Interviewer: The target is hemerythrin from unclassified Candidatus Margulisiibacteriota, possibly just one domain of it: MDFIVWNDTYSLNVANINEQHKELFELINNFYRGVDKSINKKTLSKVLAEFLNYTKYHFSTEETFLHKHDYPYYEEHKLVHDKFIMEIVDFQKAFNNDDIQPTIELLKFIKNWLISHIFIMDKQYSTYFQENDMIPG

The starting nanobody, numbered sequentially along its chain, is: QVKLQESGGGLVQPGGSLRLSCASSVPIFDFLGVGWYRQAPGKQRELVAGIPYPDFPMYADSVKGRFTISRDDAKNTVFLQMNSLTTEDTAVYYCNAVVLEGDEPREYWGQGTQVTVSS

Predicted starting complex, target first:
Amino acid sequence: MDFIVWNDTYSLNVANINEQHKELFELINNFYRGVDKSINKKTLSKVLAEFLNYTKYHFSTEETFLHKHDYPYYEEHKLVHDKFIMEIVDFQKAFNNDDIQPTIELLKFIKNWLISHIFIMDKQYSTYFQENDMIPG
Amino acid sequence: QVKLQESGGGLVQPGGSLRLSCASSVPIFDFLGVGWYRQAPGKQRELVAGIPYPDFPMYADSVKGRFTISRDDAKNTVFLQMNSLTTEDTAVYYCNAVVLEGDEPREYWGQGTQVTVSS
């Protein structure tokens, strides 16, 4: 059973971002399954790295688009992205150094963060660009 | 099931202050986000201030430095402190929450409270 499930309520009016969000959901589910099944550390570290790398790529895609179009809340959007990345990087370093283990509570934090971010912040920029006839791509 | 009730609106002179409250019928500590929106006559509803999960207040440019959003989880209440009000702030103000019910995110809205800024 998937830990986070896509449905159309998450959809923005930006098809490539929707596809990236779906990929993030799949990466979160992979990370969750690794933690739930207690897979070996080397494999789990790779799964976490894949999630983090794709998250950075996704955030860069959004930030580049928002910046290029002078989105009024670009700085706040980027700051929230940067803080999330910092928290995951800090966790990754501690995990790789054997100081901490990933838990279901970490996965719940990631899930809740992503859902909130899409519904509150991403939908704001989607609405803004729709109302101003700005379509990325 | 979640019910949100706004209060604190009213008539105020330019330069004045108001504090809006949004009481939730359920605990708010695990909400995925809370926010205040407003709708002026003839305009679309717009976000004024929000607190996305876990806790990063954000504001529309038009209210930065004048408005402050906060939440009191012990009282199940979200607040909007509005200072240095202008006639451009006249609108119906709505409380909004994003809640995860099982695997489904859901949005809830209050009924709104009128804020009128006039000399």
């Amino acid at each position: 059973m998937d830990f986070i499930v896509w449905n159309d309520t998450y959809s923005l009016n930006v098809a490539n971002i929707n596809e990236q969000h779906k990929e993030l959901f799949e990466l979160i589910n992979n990370f969750y399954r690794g933690v739930d099944k207690s897979i070996n550390k080397k494999t789990l570290s790779k799964v976490l790295a894949e999630f983090l790398n794709y998250t950075k790529y996704h955030f860069s895609t959004e930030e580049t688009f928002l910046h290029k179009h002078d989105y009024p809340y670009y700085e706040e959007h980027k700051l929230v992205h940067d803080k999330f990345i910092m928290e995951i990087v800090d966790f990754q370093k501690a995990f790789n150094n054997d100081d901490i283990q990933p838990t279901i509570e970490l996965l719940k934090f990631i899930k809740n963060w992503l859902i909130s971010h899409i519904f509150i912040m991403d939908k704001q920029y989607s609405t803004y660009f729709q109302e101003n006839d700005m379509i990325p791509g | 099931q979640v019910k949100l009730q706004e209060s604190g609106g009213g008539l105020v002179q330019p330069g004045g202050s108001l504090r809006l409250s949004c009481a939730s019928s359920v605990p708010i500590f695990d909400f995925l986000g809370v926010g205040w929106y407003r709708q002026a006559p003839g305009k679309q509803r717009e976000l004024v201030a929000g607190i996305p999960y876990p806790d990063f207040p954000m504001y529309a440019d038009s209210v930065k430095g004048r408005f402050t959003i906060s939440r009191d989880d012990a009282k199940n209440t979200v607040f909007l402190q509005m200072n240095s009000l202008t006639t451009e702030d006249t609108a119906v103000y709505y409380c909004n929450a994003v809640v995860l019910e099982g695997d489904e995110p859901r949005e809830y809205w209050g009924q709104g409270t009128q804020v009128t800024v006039s000399s």

Designer: Every structure and every judgment about binding here comes from computation, not from experiment.

Interviewer: What happens with glutamine in place of Tyr53, in the binder's CDR2 loop?

Designer: The modelled interface deteriorates. Tyrosine rests against the target's Phe109, Asn112 and Trp113, while its backbone hydrogen-bonds to Ser116. Glutamine keeps only Trp113 as a partner. It forms hydrogen bonds there, but they apparently cannot replace a broad ring against aromatic neighbours.

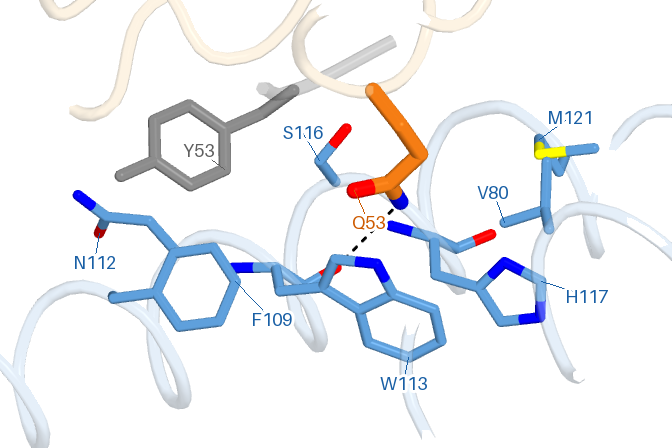
Glutamine (orange) in place of Tyr53 (gray), with target residues in blue, including Phe109, Asn112, Trp113 and Ser116. Each close-up shows one of several predicted models, with close polar atoms joined by dashes; the text counts only contacts that most of the models share.

Interviewer: And arginine in place of Pro105, in CDR3?

Designer: The score is essentially unchanged. Proline touches the target's Tyr10, Ile115 and Phe119, whereas arginine keeps only Phe119. The binder also shifts, gaining contact with the target's Val5 and Ser116 and loosening at Tyr73, Met121 and Gln124. These changes seem to cancel, and proline stays.

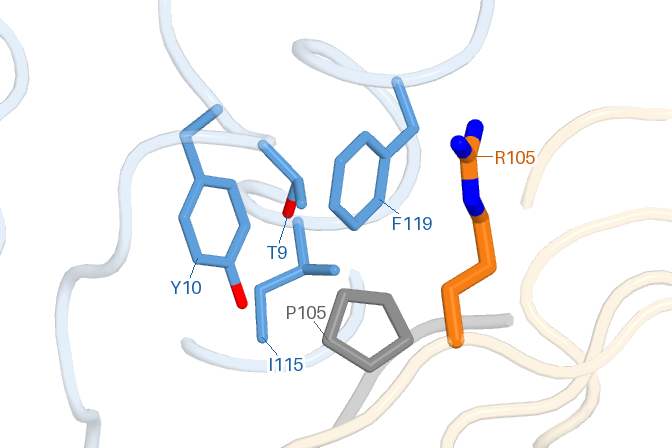
Arginine in place of Pro105, with the target's Tyr10, Ile115 and Phe119.

Interviewer: What about proline in place of Leu100, in the same loop?

Designer: The design is far less likely to bind, by the model. Leucine makes a hydrophobic contact with the target's Ile115; with proline, the binder cannot be placed reliably. Proline has less reach and restricts the backbone, and either could unsettle CDR3.

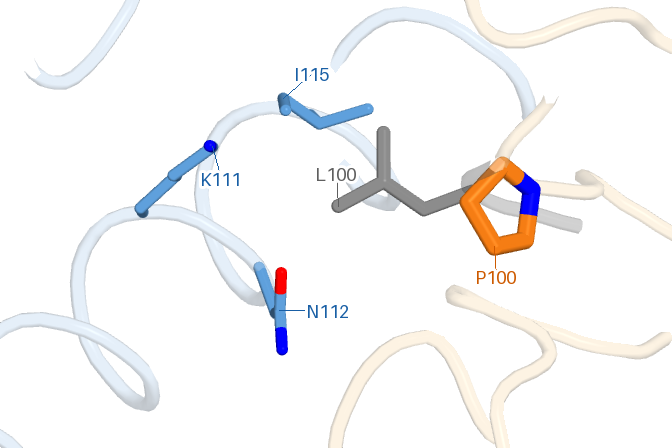
Proline in place of Leu100, with the target's Lys111, Asn112 and Ile115.

Interviewer: How does glutamate in place of Tyr59, in CDR2, fare?

Designer: It comes out level, so tyrosine remains. Tyrosine only grazes the target's Tyr73 and Glu76, and glutamate grazes just Glu76. The binder's Glu46 and Asp61 gain hydrogen bonds, while its Lys64 loses a salt bridge and Pro52 loses a contact. This looks like an even trade at the edge of the interface.

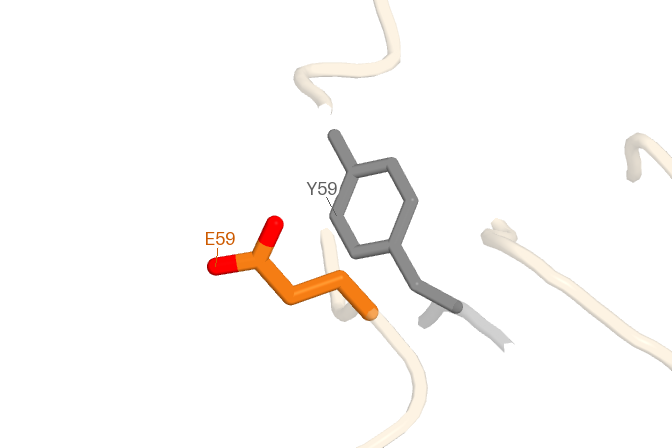
Glutamate in place of Tyr59, with no target residue close enough to be drawn.

Interviewer: What does alanine in place of Leu32, in CDR1, do?

Designer: The modelled interface deteriorates sharply. Leucine lies against Asn112 and Ile115 on a target helix, and its backbone hydrogen-bonds to Ser116. With alanine, no dependable binding arrangement emerges. A methyl group is probably too small to fill that space and steady the loop.

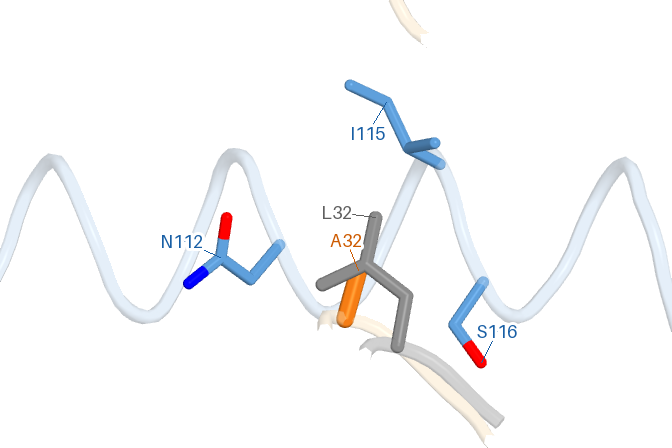
Alanine in place of Leu32, with the target's Asn112, Ile115 and Ser116.

Interviewer: Suppose we put phenylalanine in place of Tyr53.

Designer: That is inferior by the score. The ring still meets the target's Trp113 and Ser116 and now reaches Val80 and His117, but the Phe109 and Asn112 contacts go, along with the backbone hydrogen bond. Aromatic character alone seems insufficient; tyrosine's hydroxyl may help set the ring's position.

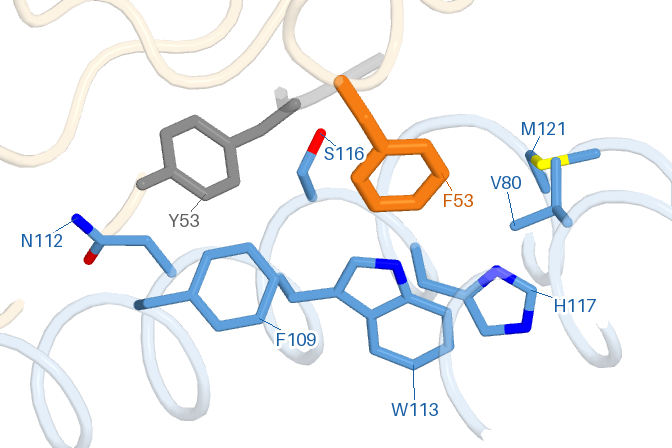
Phenylalanine in place of Tyr53, with target residues including Val80, Phe109, Trp113 and His117.

Interviewer: And histidine in place of Phe56, also in CDR2?

Designer: The modelled interface improves, and this becomes the best design so far. Phenylalanine touches the target's Leu79, Val80 and Lys83, while histidine keeps only Val80, so the contacts do not explain the gain. A smaller, more polar ring may suit a surface flanked by the charged Glu76 and Lys83.

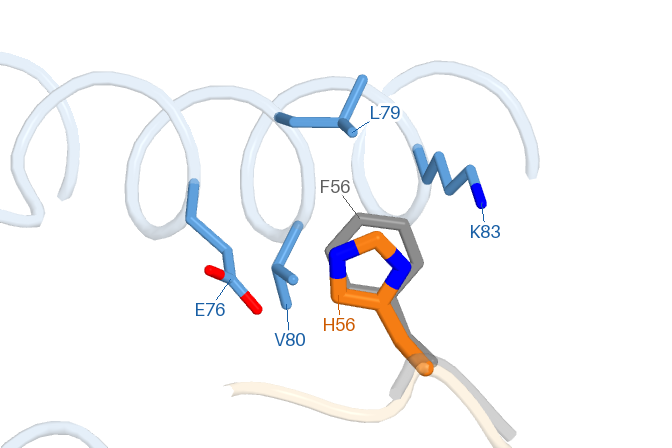
Histidine in place of Phe56, with the target's Glu76, Leu79, Val80 and Lys83.

Interviewer: With His56 carried forward, what about isoleucine in place of Leu100?

Designer: By the model, it is less likely to bind. Both side chains reach the target's Ile115, but the binder's Asp103 loses its salt bridge to the target's Lys111. Isoleucine branches closer to the backbone, which may reshape the loop. Like the proline result, this suggests that shape matters here as well as hydrophobicity.

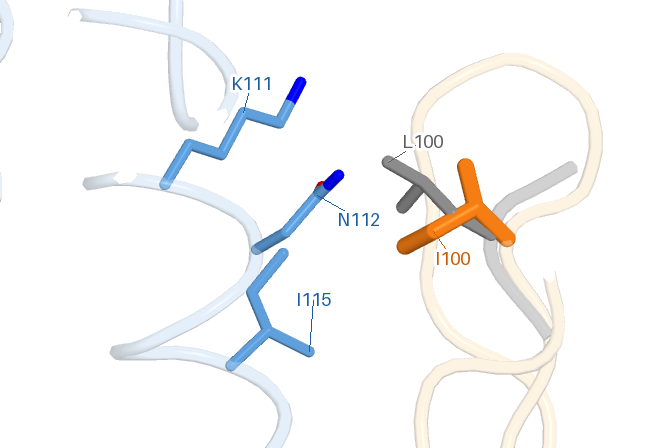
Isoleucine in place of Leu100, with the target's Lys111, Asn112 and Ile115.

Interviewer: What comes of lysine in place of His56?

Designer: The score holds steady, and histidine stays. Lysine gives up the contact with the target's Val80 and finds no lasting partner, but the binder's neighbouring Asp55 forms a salt bridge with the target's Lys83, which may compensate. Both polar residues do better here than phenylalanine, so hydrophobic bulk seems unnecessary.

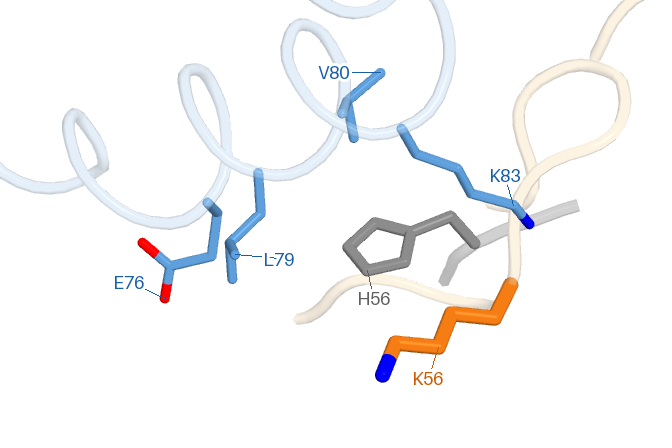
Lysine in place of His56, with the target's Glu76, Leu79, Val80 and Lys83.

Interviewer: How about glutamate in place of Tyr53?

Designer: It is far inferior by the score. Tyrosine's contacts with the target's Phe109, Asn112, Trp113 and Ser116 give way to a complex too uncertain to interpret. Glutamate lacks the ring, as glutamine does, and adds a charge that is probably costly to bury beside aromatic residues.

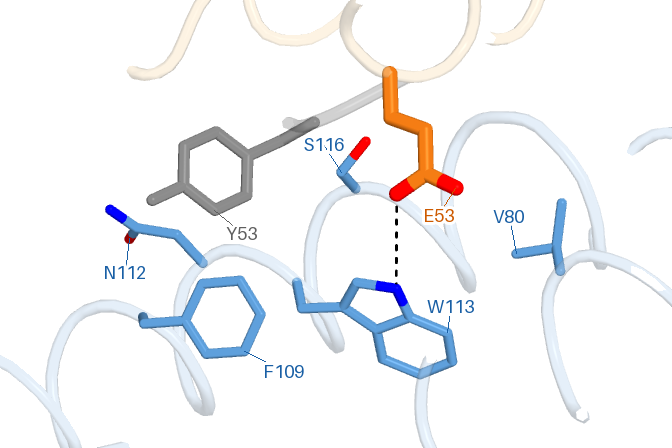
Glutamate in place of Tyr53, with the target's Phe109, Asn112, Trp113 and Ser116.

Interviewer: What happens with leucine in place of Ile51, in CDR2?

Designer: The modelled interface deteriorates greatly. Isoleucine merely brushes the target's Ile120, and leucine makes no stable contact. The larger changes are next door: the binder's Tyr53 loses Asn112, Pro54 loses Phe109, and the backbone hydrogen bond to the target's Ser116 passes from Tyr53 to Pro52. I infer that Ile51 supports the loop's shape.

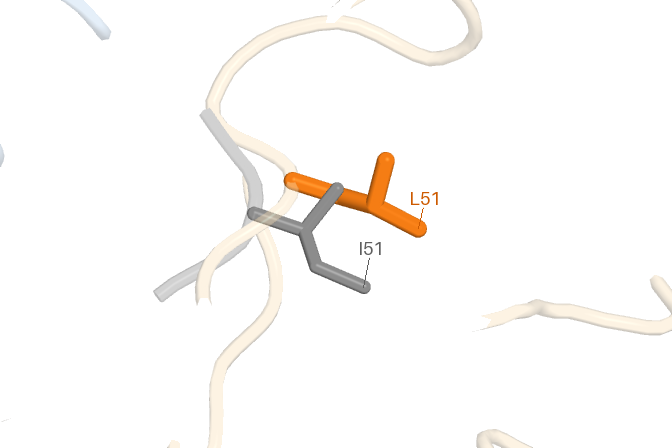
Leucine in place of Ile51, with no target residue close enough to be drawn.

Interviewer: And asparagine in place of Pro57, further along that loop?

Designer: The model finds it less likely to bind. Either residue only skims the target's Glu76. However, the binder's Tyr53 leaves the target's Phe109 and Asn112 for Val80, and the Ser116 hydrogen bond again moves to the binder's Pro52. Proline's rigid backbone probably helps keep Tyr53 seated.

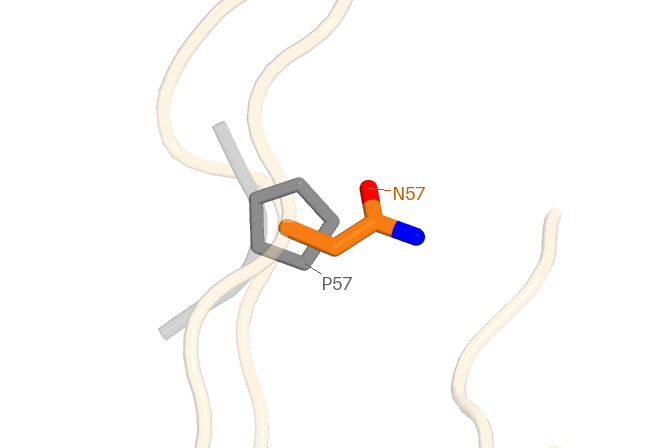
Asparagine in place of Pro57, with no target residue close enough to be drawn.

Interviewer: What does aspartate in place of Pro54 do?

Designer: The design is inferior by the score. Aspartate still touches the target's Phe109, but the binder's His56 loses Val80. A carboxylate is a poorer partner for that aromatic ring, and removing proline may also loosen CDR2.

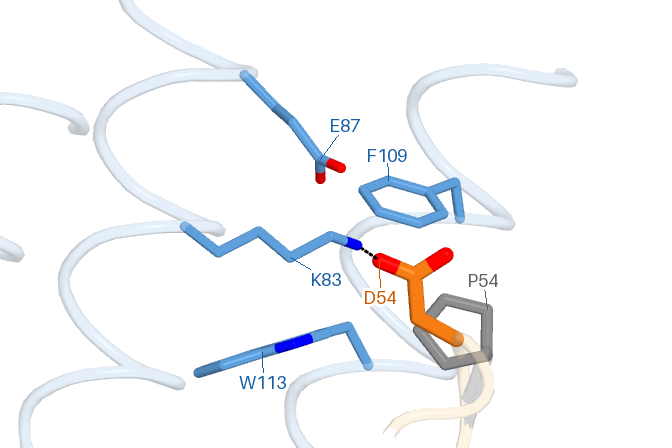
Aspartate in place of Pro54, with the target's Lys83, Glu87, Phe109 and Trp113.

Interviewer: What about arginine in place of Met58, in CDR2?

Designer: This step makes binding more likely, by the model, giving a new best design so far. Methionine lies against the target's Glu76 and Met121; arginine instead hydrogen-bonds to Gln124, which suits its long reach and polar tip. The binder's Asp103 trades its Lys111 salt bridge for contacts with the target's Val5 and Asn7, its Leu32 presses closer to Ser116, and two framework contacts disappear. The gain may therefore reflect a wider resettling too.

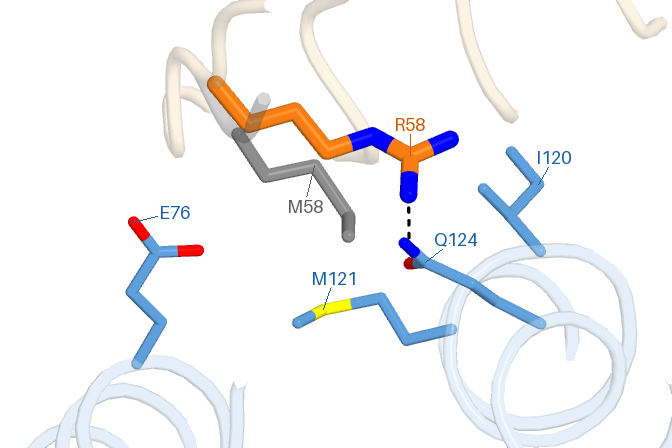
Arginine in place of Met58, with the target's Glu76, Ile120, Met121 and Gln124.

Interviewer: Building on His56 and Arg58, how does asparagine in place of Asp103, in CDR3, fare?

Designer: There is no real change in the score, so aspartate is retained. Both residues touch the target's Val5 and use their backbone to hydrogen-bond to Asn7 and Tyr10. With the salt bridge already gone, the negative charge appears dispensable.

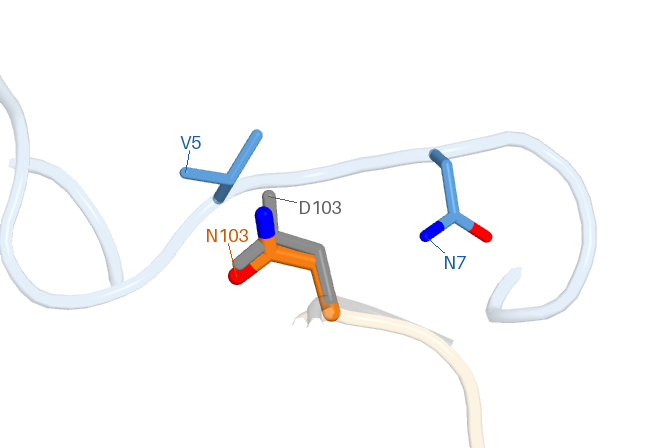
Asparagine in place of Asp103, with the target's Val5 and Asn7.

Interviewer: And leucine in place of Pro57?

Designer: Binding becomes much less likely, by the model. Proline has no persistent target contact in this design, yet with leucine the binder finds no trustworthy placement. Since both a polar and a hydrophobic replacement do harm, proline's hold on the backbone is the likeliest explanation.

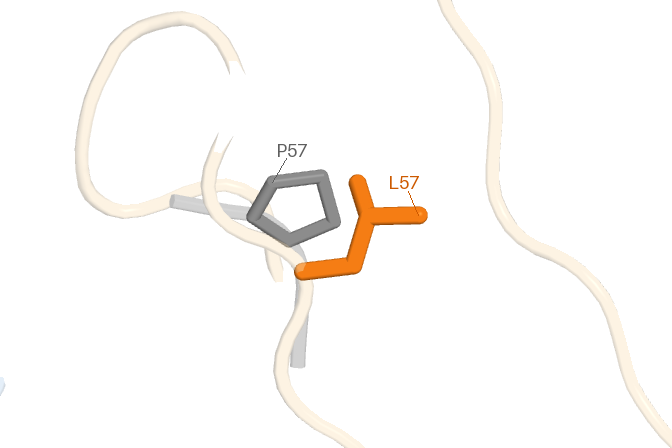
Leucine in place of Pro57, with no target residue close enough to be drawn.

Interviewer: What happens with valine in place of Pro52, in CDR2?

Designer: The modelled interface improves, and valine joins the best design so far. Both residues sit against the target's Ile120 and Met121, so the contacts alone do not explain it. Valine may fit this hydrophobic patch more snugly, or let the backbone relax.

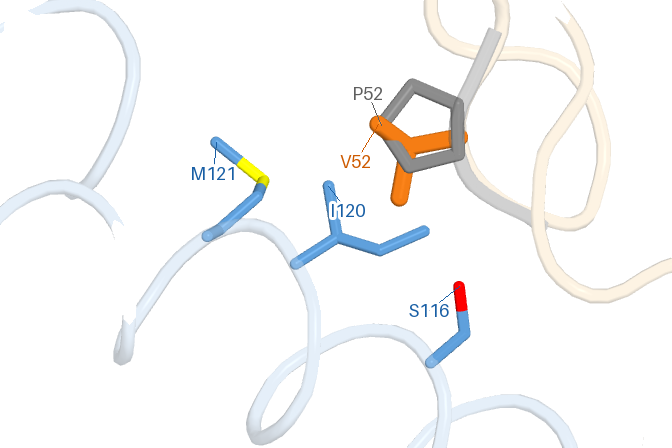
Valine in place of Pro52, with the target's Ser116, Ile120 and Met121.

Interviewer: What about methionine in place of Val98, in CDR3?

Designer: The two are about equal by the score, and valine stays. Valine touches the target's Phe119 and Ile120, methionine only Phe119. The binder's Asp103 loses its backbone hydrogen bonds, while its Glu104 gains a hydrogen bond to the target's Asn7. The longer side chain seems to rearrange the loop without benefit.

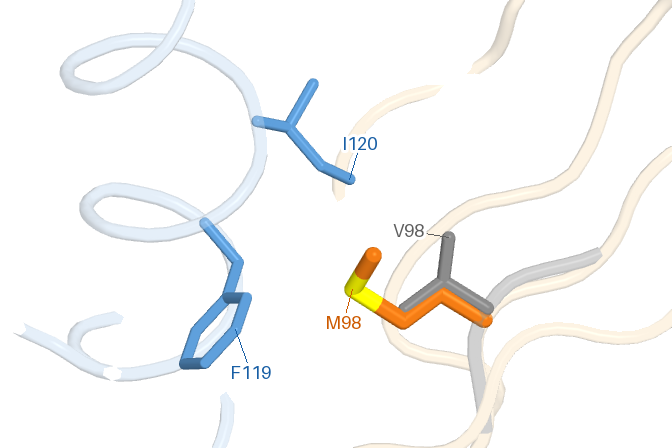
Methionine in place of Val98, with the target's Phe119 and Ile120.

Interviewer: Which design comes out best overall?

Designer: The one with histidine in place of Phe56, arginine in place of Met58 and valine in place of Pro52. It is far superior to the start by the score, and its interface is confidently predicted. In this complex, His56 also hydrogen-bonds to the target's Glu76 and touches Met121.

Its sequence is: QVKLQESGGGLVQPGGSLRLSCASSVPIFDFLGVGWYRQAPGKQRELVAGIVYPDHPRYADSVKGRFTISRDDAKNTVFLQMNSLTTEDTAVYYCNAVVLEGDEPREYWGQGTQVTVSS

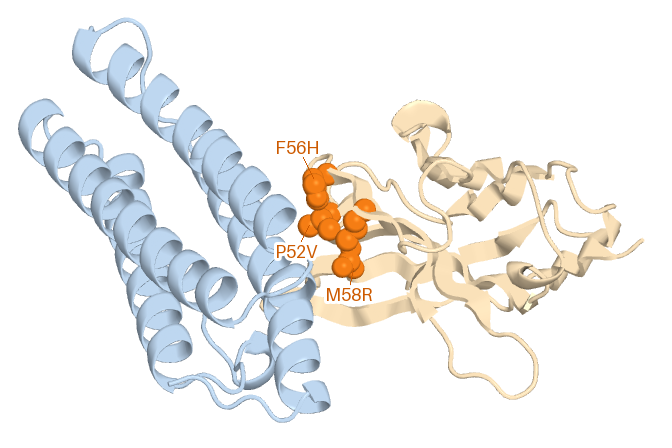
The whole final complex, with the target pale blue, the binder pale orange and the side chains that differ from the start as orange spheres.

Interviewer: So what does this target want from a binder?

Designer: The predictions favor a largely hydrophobic centre against the target's helical surface from Phe109 to Met121. On the binder, that means Tyr53 against Phe109 and Trp113, leucines at 32 and 100 against Ile115, and valine at 52 against Ile120 and Met121. Backbone hydrogen bonds from Leu32 and Tyr53 to the target's Ser116 accompany this packing.

Towards the edge, they favor polar side chains: histidine or lysine at binder position 56, and arginine at 58 reaching the target's Gln124. Binder positions 59, 98, 103 and 105 tolerate the alternatives tried, without predicted gain.

They also favor keeping the binder's Ile51, Pro54 and Pro57, which appear to shape CDR2. The things to avoid are shrinking Leu32, putting a negative charge at 53 or 54, and assuming that similar residues are interchangeable at 51, 53 or 100.